Mutating a helical minibinder against FlgN

The binder covered a stretch of helical surface on the flagellar protein FlgN from the Terrabacteria group, where alanines and larger hydrophobic side chains lay among charged ones. It was a 63-residue minibinder that presented two helices to this surface.

Target sequence: MHMGSTAGQLRQILERELAIHRELLRLARSRHLLLKQGRFDEAADLAVLEAAYIVTLRELEARRRQLRHKTSTTVPDVATFTRQIATLVRGLGAVERANRTLWSERVLAPALAAIASASTSQAQARLN

Starting binder sequence: MREERLRRLARELLEEARSIVREFSEDGNPFYQELARIAFDIFLFLILYIIRREERRRRRRRR

The two are predicted to dock like this:
């Protein structure tokens, strides 16, 4: 069954990628608010959705790369999509850095302390 | 023991994150490098959250 032209398929992939980046930013902003409120279970639920979107982006990029090998034709709006995605990635990076700061002290530090305690016990056993 | 199972889960999630980061980074595109870093941070948060949830679940079960 014909899925449309190769140029049309490339455009559809870029439209999907743009929409996914918008969702990632929306989810990251929502997760930021939840982390500020200490609602870590709900923040994790959103992070699961973010992870799923990132896996989908990987699959779309692989398909886009395959289709570009089939055609030399340039999709007319590629530069526009690329600029919009770049803007979203910069915004997402800023929000994610803020998110990392919030969960580093509340989640990461206790986990590292637990790991360090386990390592100290093992080192003590070796010295004895 | 419970620590060993958590370490195994953390390694599996970390390897998945590494695979995704590598694939995004192979194009050399600077925006994909930033997206790879973002992906790694999200998976790291999930790994650490799972560890914390298991610790809290074990404490609740003892009550």
């Amino acid at each position: 069954m014909h899925m449309g032209s190769t140029a049309g398929q490339l455009r559809q992939i870029l439209e999907r990628e743009l929409a996914i980046h918008r969702e990632l930013l929306r989810l990251a902003r929502s997760r930021h608010l939840l982390l500020k409120q200490g609602r870590f279970d709900e923040a994790a639920d959103l992070a699961v959705l973010e992870a799923a979107y990132i896996v989908t982006l990987r699959e779309l990029e692989a398909r886009r790369r395959q289709l570009r090998h089939k055609t030399s034709t340039t999709v007319p709006d590629v530069a526009t999509f690329t600029r919009q995605i770049a803007t979203l990635v910069r915004g997402l990076g800023a929000v994610e850095r803020a998110n990392r700061t919030l969960w580093s002290e509340r989640v990461l530090a206790p986990a590292l302390a637990a790991i360090a305690s386990a390592s100290t016990s093992q080192a003590q056993a070796r010295l004895n | 023991m419970r620590e060993e199972r958590l370490r195994r889960l953390a390694r599996e999630l970390l390897e998945e994150a590494r695979s995704i980061v590598r694939e995004f980074s192979e194009d050399g595109n600077p925006f994909y490098q930033e997206l790879a870093r973002i992906a790694f941070d999200i998976f790291l948060f999930l790994i650490l959250y799972i560890i914390r949830r298991e610790e809290r679940r074990r404490r609740r079960r003892r009550r």

All structures and binding effects described here came from a computer model, and none was measured. Each round mutated the best design so far, called the reference, and was compared with it. Mutated positions always belong to the binder.

1. Leucine in place of Arg52 was predicted to be neutral. The arginine, on the second helix, had hydrogen-bonded to the backbone of target Arg106, whereas leucine lay against target Ala111. One modest contact apparently substituted for another, and the starting design remained the reference.

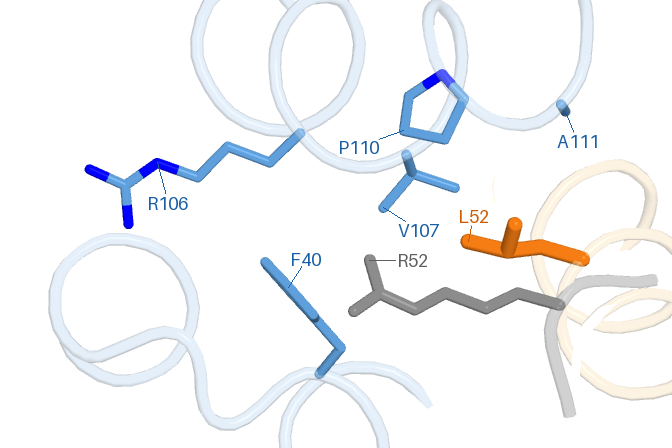
Leucine in place of Arg52 near target Arg106 and Ala111, with the old side chain gray, the new one orange and target residues blue. In every panel, a dashed line is a polar contact in that particular model; the description keeps to bonds found in a majority of the models.

2. Isoleucine in place of Arg52 also left predicted binding about the same. It gave up the same hydrogen bond and touched target Leu108 and Ala111. The position seemed to accept either a polar or a greasy contact, and the mutation was not kept.

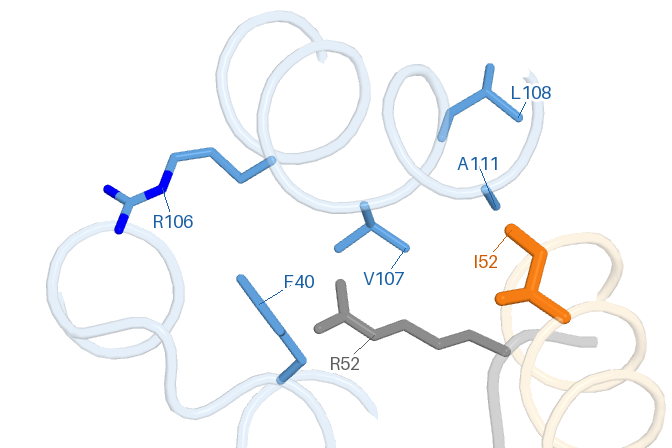
Isoleucine in place of Arg52, with target Arg106, Leu108 and Ala111.

3. Glutamine in place of both Glu3 and Leu44, with leucine in place of Phe45, was predicted to weaken binding. Position 3 had no lasting contact either way, but Gln44 lost the leucine's contact with target Trp103. The Phe45 ring had spanned target Leu35, Ala43, Ala44, Ala47 and Trp103, and the smaller leucine reached only the tryptophan. The thinner packing was a likely cause, and the variant was dropped.

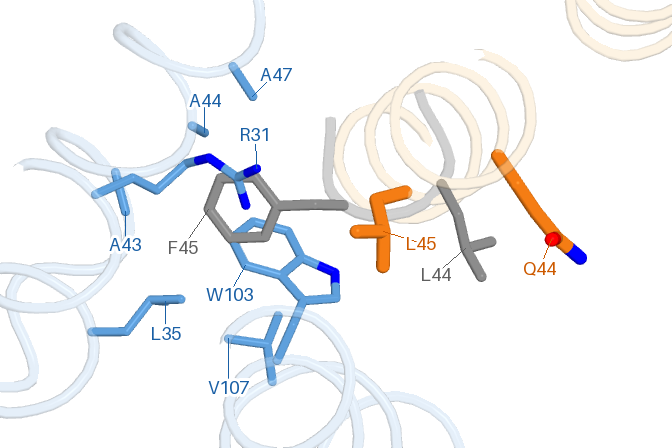
Leucine in place of Phe45 and glutamine in place of Leu44, with target Leu35, Ala43, Ala44, Ala47 and Trp103.

4. Leucine in place of Ile38, methionine in place of Phe43 and proline in place of Leu46 were strongly disfavored by the calculation. No reliable bound arrangement emerged. The original residues had covered target Leu92, Gly93 and Glu96, then Ala51, then Ala44, Ala47 and Val48, respectively. Proline lacks the amide hydrogen a helix needs, which made it the chief suspect, though it was not tested alone.

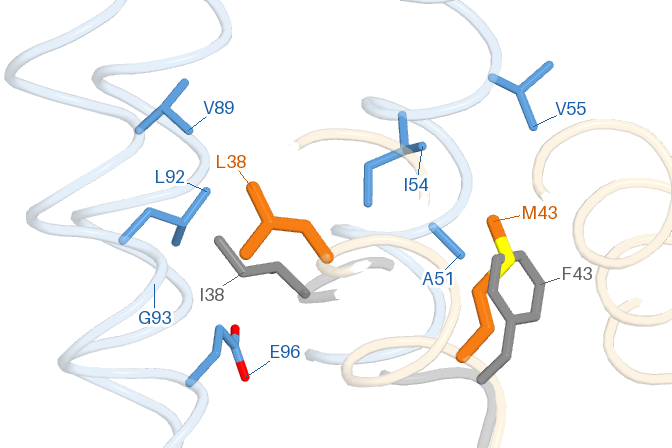
Leucine in place of Ile38 and methionine in place of Phe43, with target Ala51, Leu92, Gly93 and Glu96.

5. A design with tryptophan in place of Phe31, serine in place of Leu44 and glutamine in place of Phe45 was expected to be a weaker binder. Trp31 extended from target Ala86 onto Ile85 and Val89, while Ser44 made no stable contact. Gln45 hydrogen-bonded to target Arg31 and still touched Trp103, but left the leucine and alanines that the ring had covered. The new contacts probably could not repay that loss, and the reference stood.

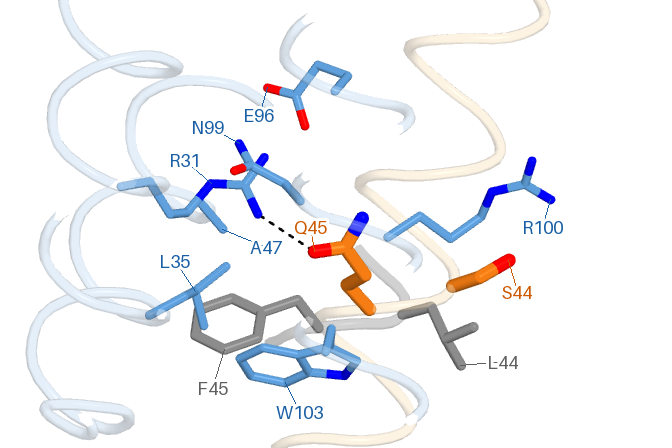
Glutamine in place of Phe45 and serine in place of Leu44, with target Arg31, Leu35, Ala47 and Trp103.

6. Glutamine in place of Arg7 and phenylalanine in place of Tyr49 were predicted to be neutral together. Position 7 stayed clear of the target. Phe49 lost the hydrogen bond to target Asp41 but still rested on Phe40, Asp41 and Ala44, suggesting that the ring mattered more than its hydroxyl. Neither mutation was retained.

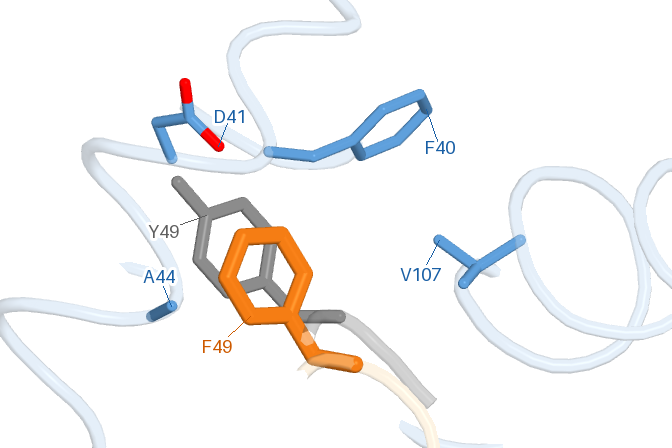
Phenylalanine in place of Tyr49, with target Phe40, Asp41 and Ala44.

7. Serine in place of Asp41, isoleucine in place of Leu46 and glutamate in place of Leu48 were predicted to strengthen binding. The salt bridge to target Arg100 passed from binder Asp41 to Glu48, which also hydrogen-bonded to target Trp103 and kept the leucine's packing on Trp103 and Leu108. Ser41 hydrogen-bonded to target Glu96, a neighbor that an aspartate would tend to repel. Ile46 held target Ala47 and Val48 but no longer Ala44. Better placement of the negative charge was a plausible explanation, and all three mutations entered the new reference.

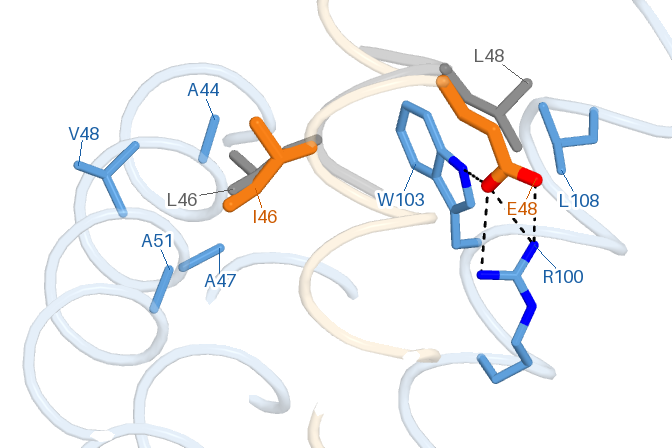
Glutamate in place of Leu48 and isoleucine in place of Leu46, with target Ala47, Val48, Arg100, Trp103 and Leu108.

8. The calculation disfavored phenylalanine in place of Tyr32 combined with leucine in place of Phe45. Phe32 still lay against target Glu61 but could not make the tyrosine's hydrogen bonds to Glu61 and Arg64. Leu45 again kept only target Trp103, and binder Ser41 lost hold of target Glu96. Either mutation could have contributed, though every replacement of Phe45 had now accompanied a setback. The pair was discarded.

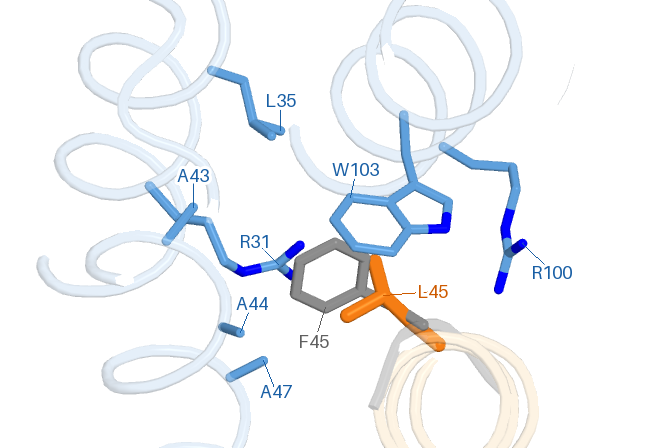
Leucine in place of Phe45, with target Arg31, Leu35, Ala43, Ala44, Ala47 and Trp103.

9. Valine in place of both Ile20 and Ile42, with leucine in place of Arg52, made little difference to predicted binding. On the first helix, Val20 kept target Arg58 but lost Ile54. Val42 added target Ala51 and Ile54 to Ala47 and Glu50, and Leu52 exchanged target Val107 for Trp103 and Ala111. Binder Ser41 lost its bond to target Glu96. Gains and losses seemed to cancel, so the reference was unchanged.

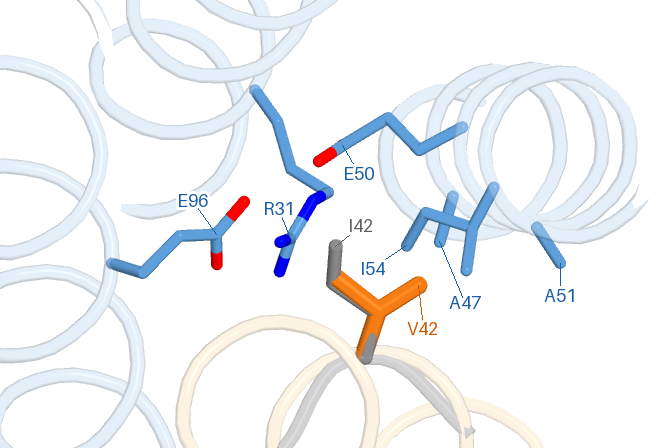
Valine in place of Ile42, with target Ala47, Glu50, Ala51 and Ile54.

10. Leucine in place of Phe31, lysine in place of Ile42 and tyrosine in place of Ile46 were predicted to be highly deleterious. The model could not place this binder with confidence. Phe31 had touched target Ile85, Ala86 and Val89, and the isoleucines had flanked target Ala47, reaching Glu50 and Val48 respectively. A long charged chain and a bulky ring may have fitted poorly where the helices came so close.

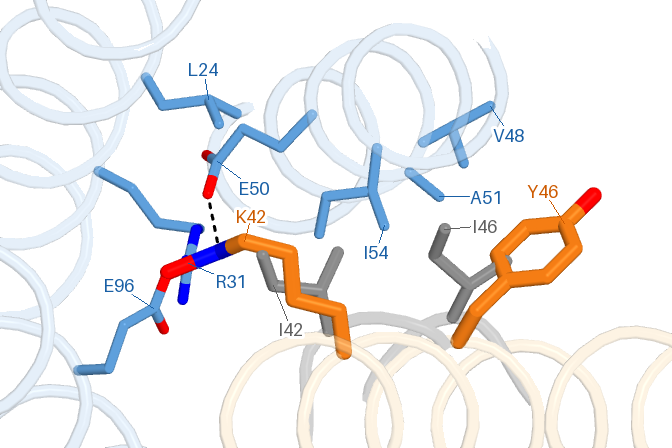
Lysine in place of Ile42 and tyrosine in place of Ile46, with target Val48, Glu50, Ala51 and Ile54.

11. With arginine in place of Tyr32 and valine in place of Ile38, the design was expected to be a stronger binder. Arg32 replaced the tyrosine's hydrogen bonds with a salt bridge to target Glu61, despite approaching the like-charged Arg65. Val38 kept target Leu92 and touched Glu96 instead of Gly93, which binder Glu34 now contacted. Either the charge pairing or the repacking could have helped, and both mutations were carried into the new reference.

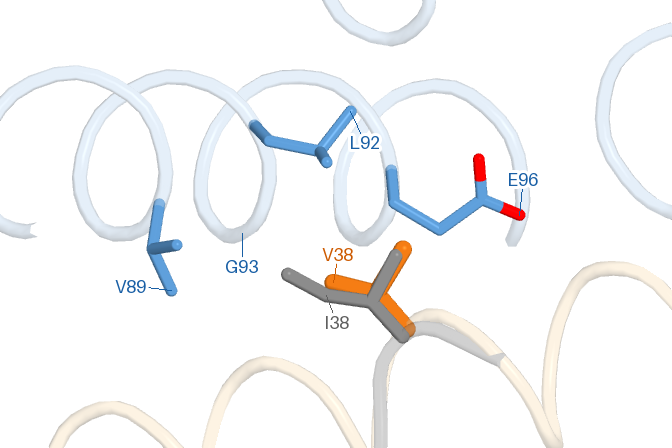
Valine in place of Ile38, with target Leu92, Gly93 and Glu96.

12. Methionine in place of Phe24 and leucine in place of Arg32 were predicted to weaken binding. The first helix's Phe24 ring had rested on target Ile54 and Arg58, which methionine only grazed, along with Leu57. Leu32 had no charge to offer target Glu61 and scarcely reached it. Both sites loosened, so the cost could not be assigned to one, and neither mutation was kept.

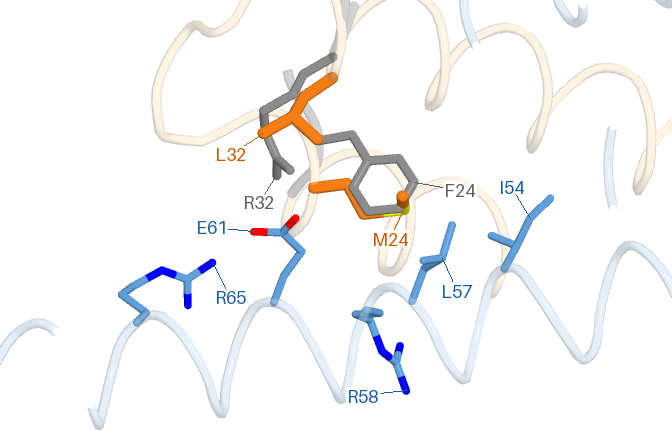
Methionine in place of Phe24 and leucine in place of Arg32, with target Ile54, Leu57, Arg58 and Glu61.

13. Predicted binding weakened sharply with methionine in place of Phe24, glutamine in place of Val38 and leucine in place of Glu48. There was no trustworthy complex to inspect. The mutations removed the ring on target Ile54, put a polar group where valine had met target Leu92, and eliminated the glutamate's bonds to target Arg100 and Trp103. Disturbing three separate sites was perhaps more than the interface could absorb.

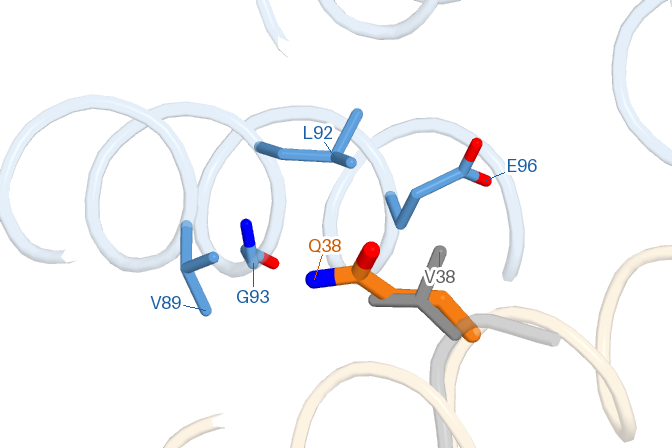
Glutamine in place of Val38, with target Leu92, Gly93 and Glu96.

14. Tyrosine in place of Ile42, threonine in place of Ile46 and tryptophan in place of Glu48 were heavily disfavored by the calculation. Here too the binder's position was uncertain. Tyrosine may have been too large against target Ala47, Glu50 and Ala51, threonine brought a hydroxyl toward target Val48, and tryptophan could not pair with the charge of target Arg100. The reference again stood.

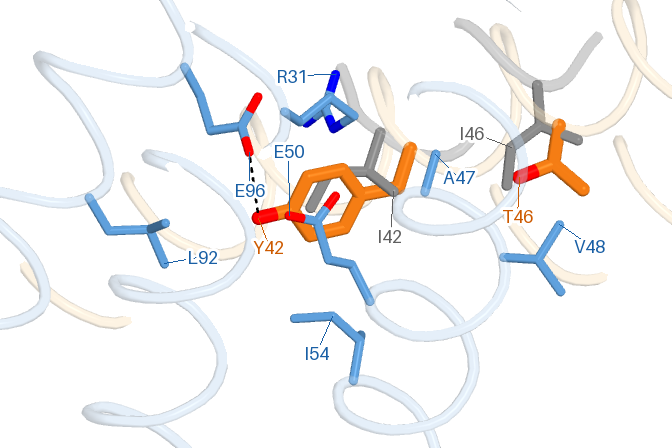
Tyrosine in place of Ile42 and threonine in place of Ile46, with target Ala47, Val48, Glu50 and Ile54.

15. Serine in place of Phe31 was predicted to be beneficial. Both side chains touched target Ala86, and no contact was gained or lost elsewhere, so the contacts did not explain the result. Because this mutation came alone, it did show that the model needed no large ring at this end of the second helix. The variant became the reference.

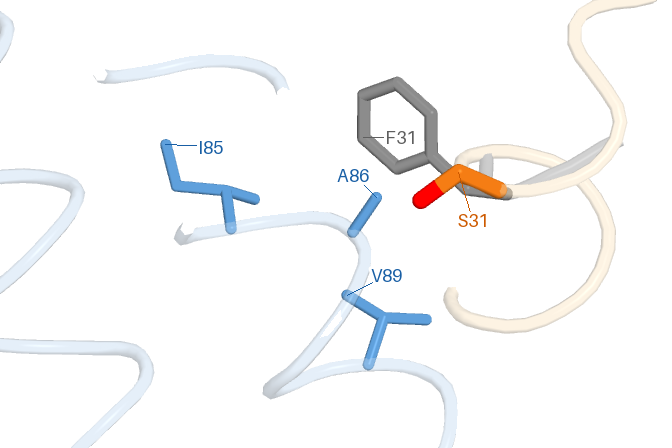
Serine in place of Phe31, with target Ile85, Ala86 and Val89.

16. Phenylalanine in place of Glu16, tyrosine in place of Phe24 and tryptophan in place of Leu44 gave what was expected to be a much weaker binder. Phe16 lay against target Ile54 and Arg58, but the glutamate's salt bridge to Arg58 was gone. Tyr24 lost steady contact with those same residues, binder Ile20 left target Ile54, and Trp44 only brushed target Arg100, which leucine had packed against. The added bulk may have unseated the first helix, and the variant was dropped.

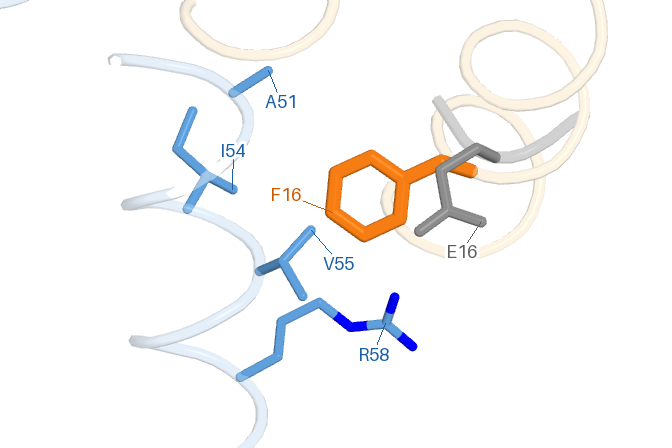
Phenylalanine in place of Glu16, with target Ile54 and Arg58.

17. Aspartate in place of Glu23 and isoleucine in place of Val38 were predicted to be neutral. The shorter acid kept the salt bridge to target Arg58 but lost its packing there, and Ile38 returned to target Leu92 and Gly93. This hinted that Arg32 had supplied more of the gain in round 11 than Val38, although neither was isolated. The reference was retained.

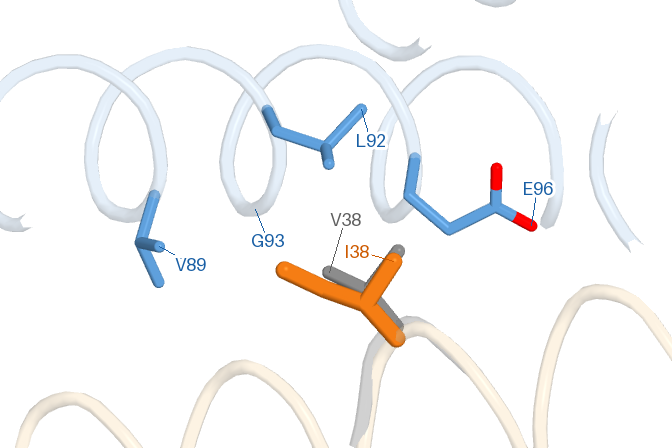
Isoleucine in place of Val38, with target Leu92, Gly93 and Glu96.

The best design overall came from round 15 and was predicted to bind far more strongly than the start, with a confidently modelled interface. It carried Ser31, Arg32, Val38, Ser41, Ile46 and Glu48.

Final binder sequence: MREERLRRLARELLEEARSIVREFSEDGNPSRQELARVAFSIFLFIIEYIIRREERRRRRRRR

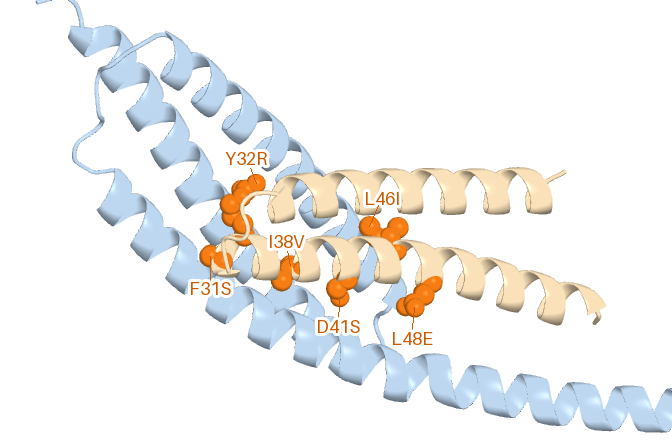
The final complex, with the target pale blue, the binder pale orange and side chains that differ from the start as orange spheres.

For this target, the predictions favored a closely fitted hydrophobic center. Phenylalanine at binder position 45 covered target Leu35, Ala43, Ala44, Ala47 and Trp103. Compact aliphatic residues at 38, 42 and 46 suited the surfaces around target Leu92, Ala47 and Val48, respectively. An aromatic ring at 49 met target Phe40, and Phe24 met target Ile54 and Arg58.

Around that center, the predictions favored complementary polar groups: acids at binder 16 and 23 for target Arg58, arginine at 32 for target Glu61, serine at 41 for target Glu96, and glutamate at 48 for target Arg100 and Trp103. Serine was preferred to phenylalanine at 31, and position 52 tolerated arginine, leucine or isoleucine. The changes to avoid, all inferred from combined mutations, were replacing Phe24 or Phe45, putting proline in the second helix, placing bulky or polar residues at 42 and 46, and removing the charges that paired with target Arg58, Glu61 and Arg100.